# An antibody against a helical face of a Gluconobacter HTH protein

The surface this antibody Fv covers is built from short helices and the loops between them, with a patch of leucines and prolines lying beside a stretch of glutamates and glutamines. It belongs to an HTH cro/C1-type domain-containing protein from Gluconobacter, of which the sequence may represent a single domain. The structures and binding effects described here, however reasonable they look, are computed and not measured.

Target sequence: MPNLTKIIARNVKALRLERDLTISIFAAKAFLSEELVSEIEEGIHRPTPEELLQISEAFQISPSRLLSDH

Starting design: VH: EVQLVESGGDLVKPGGSLKLSCAASGFTFSNYLMSWVRQTPDKRLEWVATISPSSVNIYYPDTVKGRFTISRDNAKNTLYLQMSSLKSEDTAMYYCTRGVYSVVPVPDPRPYWGQGTSVTVSS VL: NIMMTQSPSSLAVSAGEKVTMNCKSSQSLPEELGWLIYVAWYQQKPGQSPKLLIYWYTNRASGVPDRFTGSGSGTDFTLTISSVQTEDLAVYYCHQSSILGPWTFGGGTKLEIK

Folding the sequences together gives this model.
């Protein structure tokens, strides 16, 4: 069964690609390092609550969208 | 130093309206989740509303949903609470609060509260 | 709805005694979403606004004496005052918060000094 870390990984990657953002550009918008964004998208790093806020504000979405399986 | 100064509290009749303001200084207002919290006369603390840094996400408890509107003006460093259809149970001291969450990492994330503005809803 | 239940509602102790008060969240923090939530403690002295004591479970706010200790995890959180002083007369509130709500407060613990 996918866990939250894998769900977040898929959602972050899909949203970034949907907006035609490179990892470098997205990381800058979210105030995150490129390495951290790569680890999130690979499902290696579960974002902290603050990192989820940074990501959701950069995408202009609700944090709950990042946690949703659909 | 972080400062939050609320204003606009008043005595109003049931069914009335009131707009509260909170002037923020000493931090980058646009980076933070901001909230209104109230303390009722029996000293209970109740969350009233929260707004995200860009205003894209806005949250209310059922007790005020549809009657209260939180908003912010990041250019003026000001948080607002528009209250309508006021009821006697809305009588409280209303506090502007800055939460711990910011879109820019900070070394010592902590919440801050203003001194409050008093709202009384009475016939 | 996530609720915080705070106990006891009141207590009276002598100066120098150890005091423990507890909050319990209706939602477990070890669950898949529990890591999104943080806990804080507030002190409200008579006639004053609430003042932050503890944030992020255990961190003392600036100027808060070492006798105040926050602890706990999951659904159970504790504020301990190791040696109560007369100036600690107050109501104490726990608060849980997150990036996406709900934001909730405990009902308060009134501390009196005999």
């Amino acid at each position: 069964m996918p866990n939250l870390t894998k769900i977040i990984a898929r959602n972050v990657k899909a949203l970034r690609l949907e907006r035609d953002l490179t990892i470098s550009i997205f990381a800058a918008k979210a105030f995150l390092s490129e390495e951290l964004v790569s680890e999130i998208e690979e499902g290696i790093h579960r974002p902290t609550p603050e990192e989820l806020l940074q990501i959701s504000e950069a995408f202009q979405i609700s944090p709950s969208r990042l946690l949703s399986d659909h | 130093e972080v400062q939050l100064v609320e204003s606009g509290g008043d005595l109003v009749k049931p069914g009335g309206s009131l707009k509260l303001s909170c002037a923020a200084s000493g931090f980058t207002f646009s980076n933070y989740l901001m909230s209104w919290v109230r303390q009722t006369p029996d000293k209970r603390l109740e969350w009233v509303a929260t707004i995200s840094p860009s205003s894209v996400n806005i949250y209310y408890p059922d007790t005020v949903k549809g009657r209260f509107t939180i908003s912010r003006d990041n250019a003026k460093n000001t948080l607002y609470l528009q209250m309508s259809s006021l009821k006697s149970e809305d009588t409280a001291m209303y506090y502007c609060t800055r939460g711990v969450y910011s879109v820019v990492p900070v070394p010592d994330p902590r919440p801050y509260w203003g001194q409050g503005t008093s709202v009384t809803v009475s016939s | 709805n996530i609720m915080m239940t705070q106990s006891p509602s009141s207590l009276a102790v002598s100066a120098g005694e150890k005091v423990t008060m507890n909050c319990k969240s209706s939602q477990s923090l070890p669950e898949e979403l529990g890591w999104l939530i943080y806990v804080a403690w507030y002190q409200q002295k008579p006639g004053q606004s609430p003042k932050l004591l503890i944030y992020w479970y255990t961190n003392r706010a600036s100027g808060v004496p070492d006798r105040f200790t926050g602890s706990g995890s999951g659904t159970d959180f504790t504020l301990t005052i190791s040696s109560v002083q007369t100036e600690d007369l107050a109501v104490y509130y726990c608060h849980q918060s997150s990036i996406l709500g709900p934001w909730t407060f405990g009902g308060g613990t009134k501390l009196e000094i005999k």

Numbering runs sequentially along each chain, and antibody residues are marked heavy or light. In the starting design, heavy CDR-H2 makes hydrogen bonds to target Glu57, Gln60 and the backbone of Ile61. Heavy CDR-H3 lies along the target helix from Pro49 to Glu57 and reaches Phe31. Light CDR-L1 and CDR-L3 cover the nonpolar patch around target Leu4, Pro49, Leu52 and Pro63.

## CDR-L1 and the polar edge at target Glu57

The first candidate, light Ile37Leu, is predicted to weaken binding greatly. The isoleucine, in CDR-L1, has no lasting contact with the target, and with leucine the complex cannot be placed reliably. Moving the side-chain branch may disturb the loop's own packing, but the contacts offer no explanation.

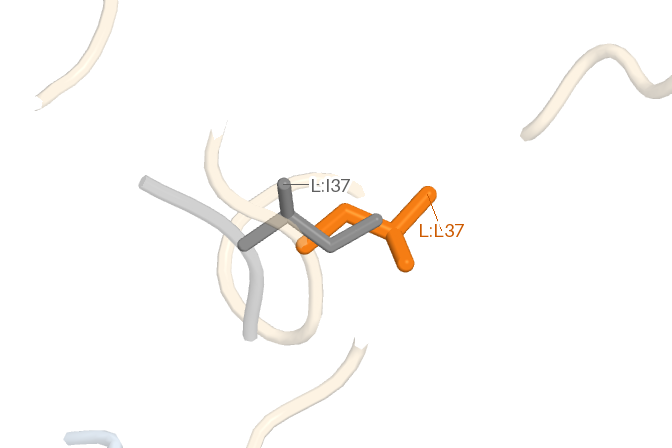
Light Ile37Leu, with no target residue near enough to draw; close-ups show the old side chain in gray, the new in orange and any target residues in blue. These views use one predicted model apiece and draw its polar contacts as dashes; a bond that most other predictions lack is treated as absent in the text.

With heavy Ser54Phe + Ser102Pro, predicted binding is much weaker. Heavy Ser54 in CDR-H2 hydrogen-bonds to target Glu57 and Gln60, while heavy Ser102 in CDR-H3 only grazes target Glu50, Leu53 and Gln54. Phenylalanine removes a hydroxyl and proline restricts the backbone, so either could be responsible, and the new complex is too uncertain to inspect.

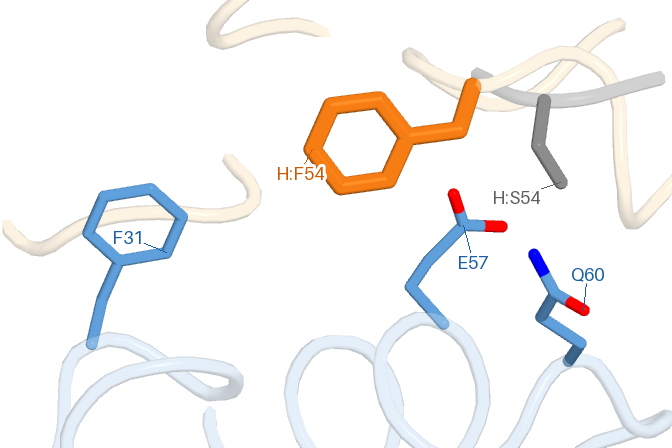
Heavy Ser54Phe with target Phe31, Glu57 and Gln60.

Light Val39Ile leaves predicted binding essentially unchanged. Neither side chain engages the target from this CDR-L1 position, and the extra carbon appears to be tolerated, although heavy Val104 loses its contact with target Phe31. The swap is not kept.

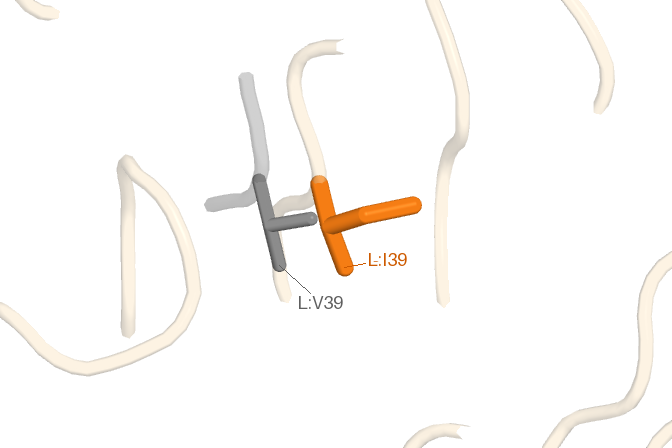
Light Val39Ile, with no target residue in range.

The candidate carrying light Leu36Ile is expected to be a far weaker binder. The leucine rests against target Pro49, whereas its isomer yields no dependable binding geometry. Since the two are similarly hydrophobic, side-chain shape probably matters at this CDR-L1 position.

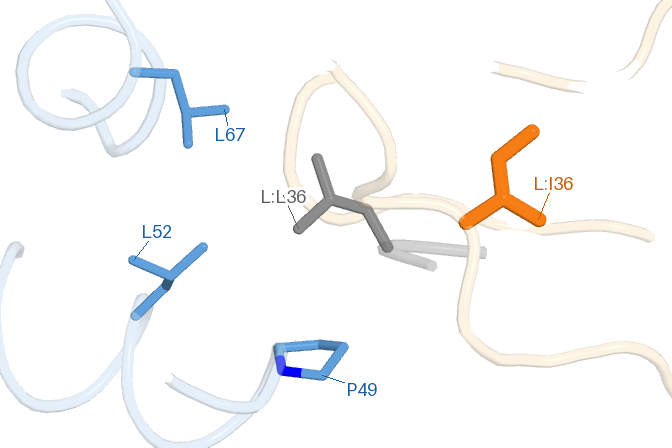
Light Leu36Ile, laid onto the earlier design's pose, with target Pro49, Leu52 and Leu67.

Predicted binding is reduced by heavy Pro53Ala + Val100Arg. In CDR-H3, the arginine forms a salt bridge with target Glu50, which valine only brushed. In CDR-H2, alanine gives up most of the proline's packing against target Glu57. Hydrogen bonds from heavy Ser54 to target Gln60 and from the heavy Val103 backbone to target Gln54 also disappear, as does the contact of light Ile99 with target Leu52. The new charge pair apparently cannot offset these losses.

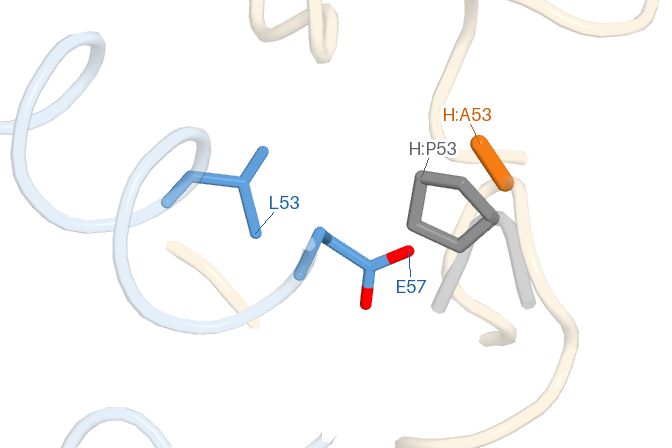
Heavy Pro53Ala with target Leu53 and Glu57.

## CDR-H1 and target Leu53

Heavy Leu33Met is predicted to strengthen binding. Leucine at this CDR-H1 position makes no consistent contact, but methionine settles against target Leu53. Its longer, unbranched chain probably spans a gap that leucine cannot, bringing one nonpolar surface to another. This candidate becomes the best design so far, and the methionine is carried forward.

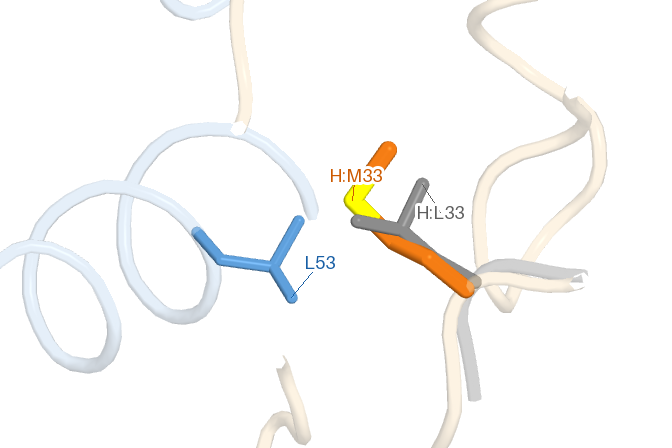
Heavy Leu33Met with target Leu53.

## The light-chain loops around the nonpolar patch

Made on that design, light Tyr38Val gives weaker predicted binding. Neither residue is in regular contact with the target. The aromatic ring may support CDR-L1 from within the antibody, though the interface contacts do not show this.

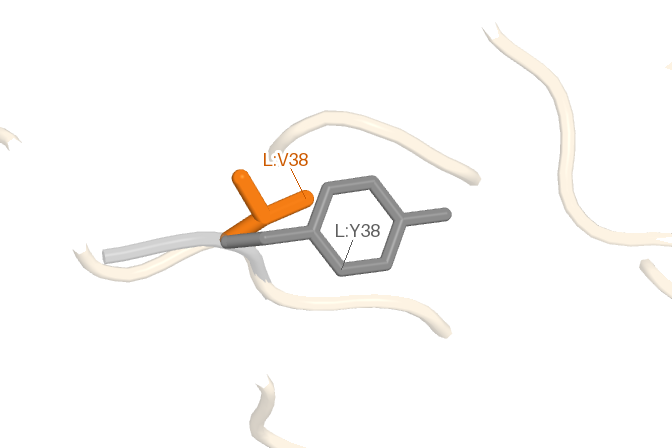
Light Tyr38Val, with no target residue close enough to appear.

Light Ile37Leu + Tyr38Val is also expected to be a weaker binder than the best design so far. Both positions stay off the target before and after. The loss resembles that of light Tyr38Val alone and is milder than that of light Ile37Leu in the starting design, so the penalties do not seem simply to add.

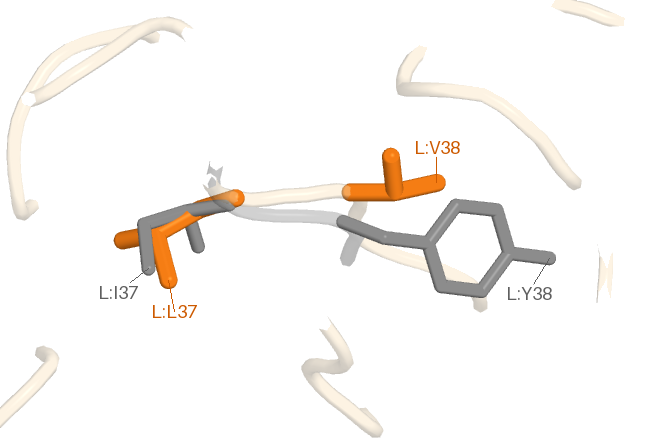
Light Ile37Leu + Tyr38Val, with no target residue nearby.

For light Tyr38Val + Ser98Thr, predicted binding is sharply reduced. Light position 98, in CDR-L3, likewise holds no stable target contact with either side chain. Because the drop exceeds that of light Tyr38Val alone, threonine's added methyl group probably carries a cost in this combination, for reasons the contacts leave open.

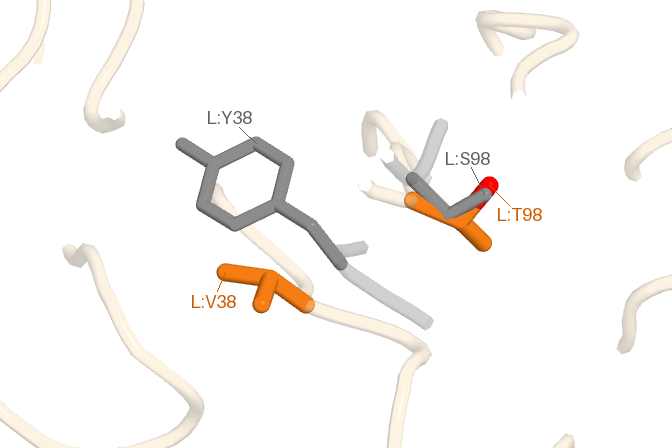
Light Tyr38Val + Ser98Thr, with no target residue in range.

Light Gly101Pro is predicted to weaken binding severely. Neither residue engages the target from CDR-L3, yet on the other chain heavy Ser54 loses its hydrogen bond to target Gln60. Glycine allows backbone angles that proline forbids, so a reshaped loop may shift how the whole Fv sits.

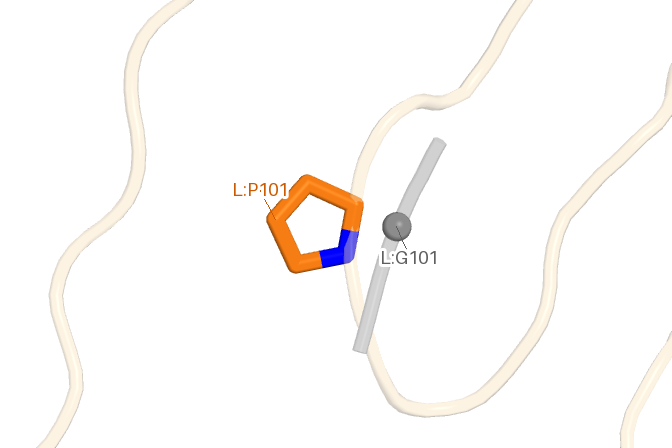
Light Gly101Pro, with no target residue near enough to draw.

Predicted binding is far weaker with light Trp35Leu. The tryptophan in CDR-L1 spreads across target Arg46, Pro47, Thr48, Pro49 and Leu52, while leucine merely skims Arg46 and Pro49. Neighbouring light Leu36 picks up contacts with target Leu52 and Leu67, without making up the difference. The broad indole ring seems suited to covering this junction of loop and helix in a way that a smaller aliphatic group is not.

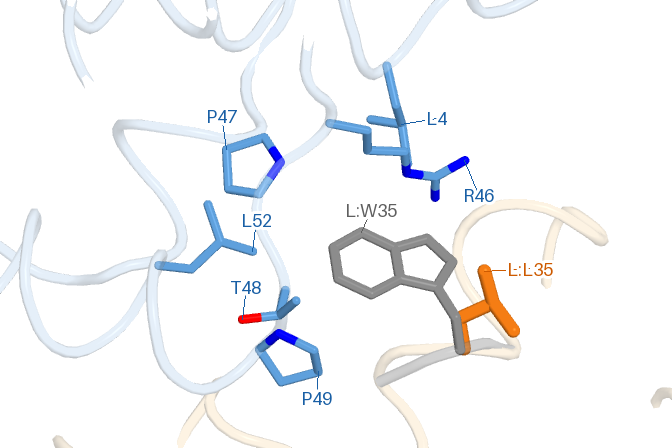
Light Trp35Leu with target Leu4, Arg46, Pro47, Thr48, Pro49 and Leu52.

## The central helix and the rim of the interface

Heavy Ser52Gly + Ser102Ile is expected to be a much weaker binder. Glycine removes the CDR-H2 hydroxyl that hydrogen-bonds to target Glu57, and isoleucine in CDR-H3 makes only the same glancing contact with target Glu50 and Leu53 as serine did. Heavy Asn57 gains a hydrogen bond to target Glu57, and heavy Pro105 meets target Phe31. The missing hydroxyl is a plausible cause, but the added bulk at heavy position 102 could be as well.

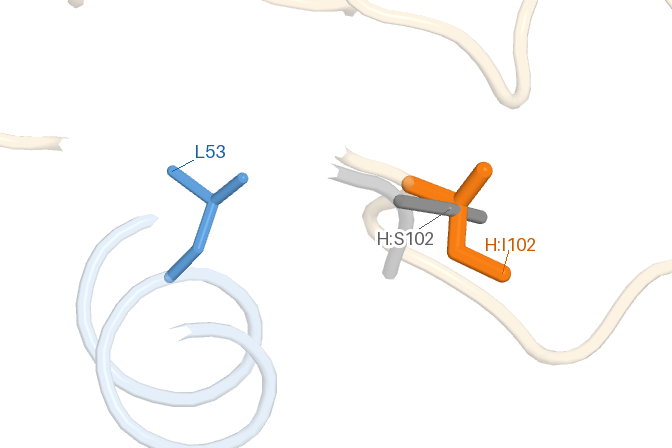
Heavy Ser102Ile with target Leu53.

Together, heavy Tyr101Arg + light Leu36Met greatly reduce predicted binding. The original residues both lean on target Pro49, one from CDR-H3 and one from CDR-L1, and no trustworthy arrangement of the complex emerges once they are replaced. Changing two partners of that proline at once may undo the fit around it, though this candidate cannot apportion the loss.

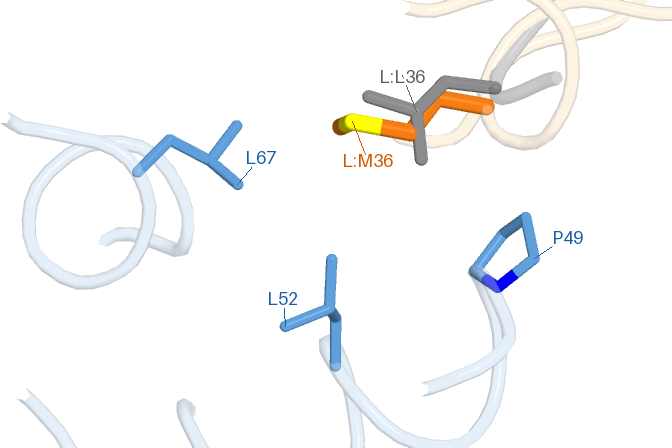
Light Leu36Met with target Pro49, Leu52 and Leu67.

Light Glu32Gly is predicted to weaken binding. The CDR-L1 glutamate lies against target Leu4, presumably through its methylene groups, whereas glycine hardly reaches target Leu4 and Arg46. Light Leu33 takes up a contact with target Leu4, but the lost side chain or a looser backbone seems to matter more.

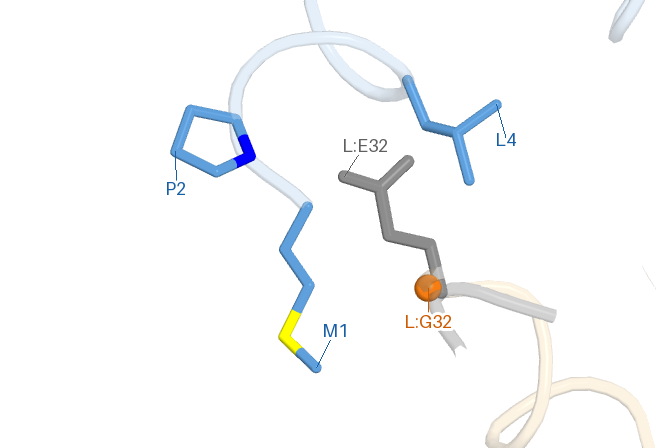
Light Glu32Gly with target Met1, Pro2 and Leu4.

With heavy Met33Leu + light Gly34Ala, predicted binding is reduced. Returning to leucine forfeits the contact with target Leu53, and light position 34 in CDR-L1 stays clear of the target as glycine or alanine. Given the earlier effect of heavy Leu33Met alone, the reversal is probably enough to explain the result, leaving the alanine's part unknown.

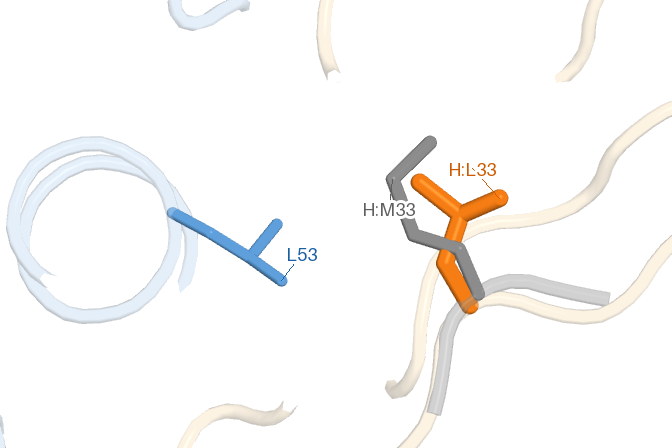
Heavy Met33Leu with target Leu53.

With heavy Val100Ile + light Gly34Arg, predicted binding is improved. The valine's faint contact with target Glu50 is gone, and neither new side chain holds on to the target, so direct contacts do not account for the gain. Isoleucine might brace CDR-H3, or arginine might alter the shape or charge of CDR-L1 favorably, but neither swap is tested alone. Both are carried forward in what is now the best design so far.

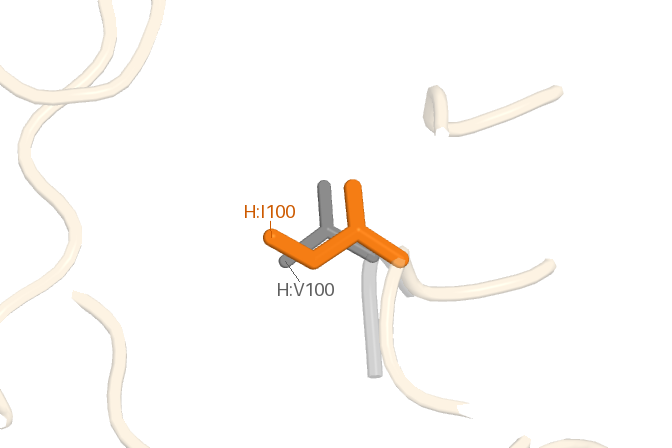
Heavy Val100Ile, with no target residue close enough to appear.

## CDR-H3 over target Pro49 and Glu50

Heavy Ser102Phe makes predicted binding much weaker. Serine sits at the fringe of target Glu50, Leu53 and Gln54, and phenylalanine presses against Glu50. A large nonpolar ring is an unpromising neighbour for a carboxylate and may crowd the loop. The candidates with proline or isoleucine here also fare badly, albeit alongside other swaps, which fits a preference for something small and polar.

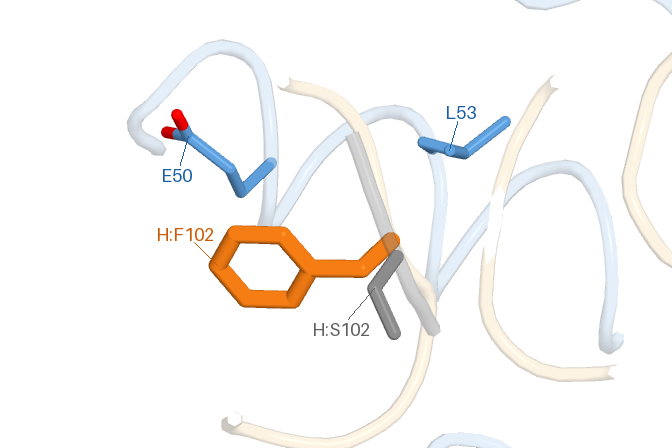
Heavy Ser102Phe with target Glu50 and Leu53.

On its own, heavy Tyr101Arg is expected to give a far weaker binder. The tyrosine's contact with target Pro49 is exchanged for a salt bridge to target Glu50, and heavy Pro53 parts from target Leu53. Aromatic rings stack well against proline, and an ion pair that must compete with water is probably a poor substitute. This swap could also account for the earlier loss when it was paired with light Leu36Met.

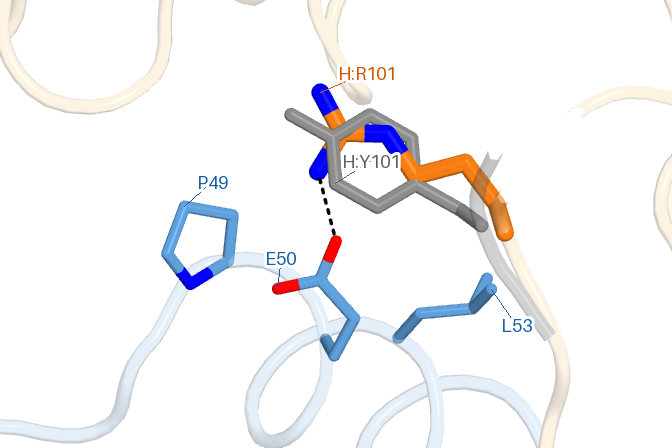
Heavy Tyr101Arg with target Pro49, Glu50 and Leu53.

## The interface as a whole

The best design overall carries heavy Leu33Met + heavy Val100Ile + light Gly34Arg. Its predicted binding is far stronger than that of the starting design, and its interface is modelled with confidence.

Final design: VH: EVQLVESGGDLVKPGGSLKLSCAASGFTFSNYMMSWVRQTPDKRLEWVATISPSSVNIYYPDTVKGRFTISRDNAKNTLYLQMSSLKSEDTAMYYCTRGIYSVVPVPDPRPYWGQGTSVTVSS VL: NIMMTQSPSSLAVSAGEKVTMNCKSSQSLPEELRWLIYVAWYQQKPGQSPKLLIYWYTNRASGVPDRFTGSGSGTDFTLTISSVQTEDLAVYYCHQSSILGPWTFGGGTKLEIK

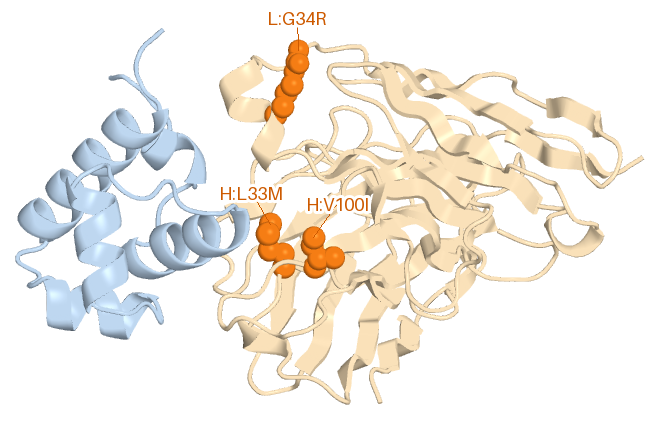
The whole final complex, with the target in pale blue, the binder in pale orange and the side chains that differ from the start as orange spheres.

Over the nonpolar patch, the predictions favor closely fitted hydrophobic side chains. Target Pro49 is surrounded by the large aromatic ring of light Trp35, a leucine at light position 36 and the ring of heavy Tyr101. Target Leu53 is met by a long, flexible methionine at heavy position 33, together with heavy Pro53, heavy Val103 and light Ile99, while light Ile99 and Leu100 cover target Pro63.

At the polar edge, they favor keeping the small hydrogen-bonding residues: heavy Ser52 and Ser54 at target Glu57, with heavy Ser54 also reaching target Gln60. Heavy Asn57 holds the backbone of target Ile61, although no swap tests it. Heavy Ile100 and light Arg34 are favored as a pair, without a direct contact to explain why.

The predictions argue against bulk at heavy position 102 and against giving up packing for a salt bridge to target Glu50, since both candidates that form one have weaker predicted binding. They also favor retaining light Glu32, and leaving light Ile37, Tyr38 and Gly101 in place. Those three make no lasting contact with the target, but they may hold the contacting loops in shape.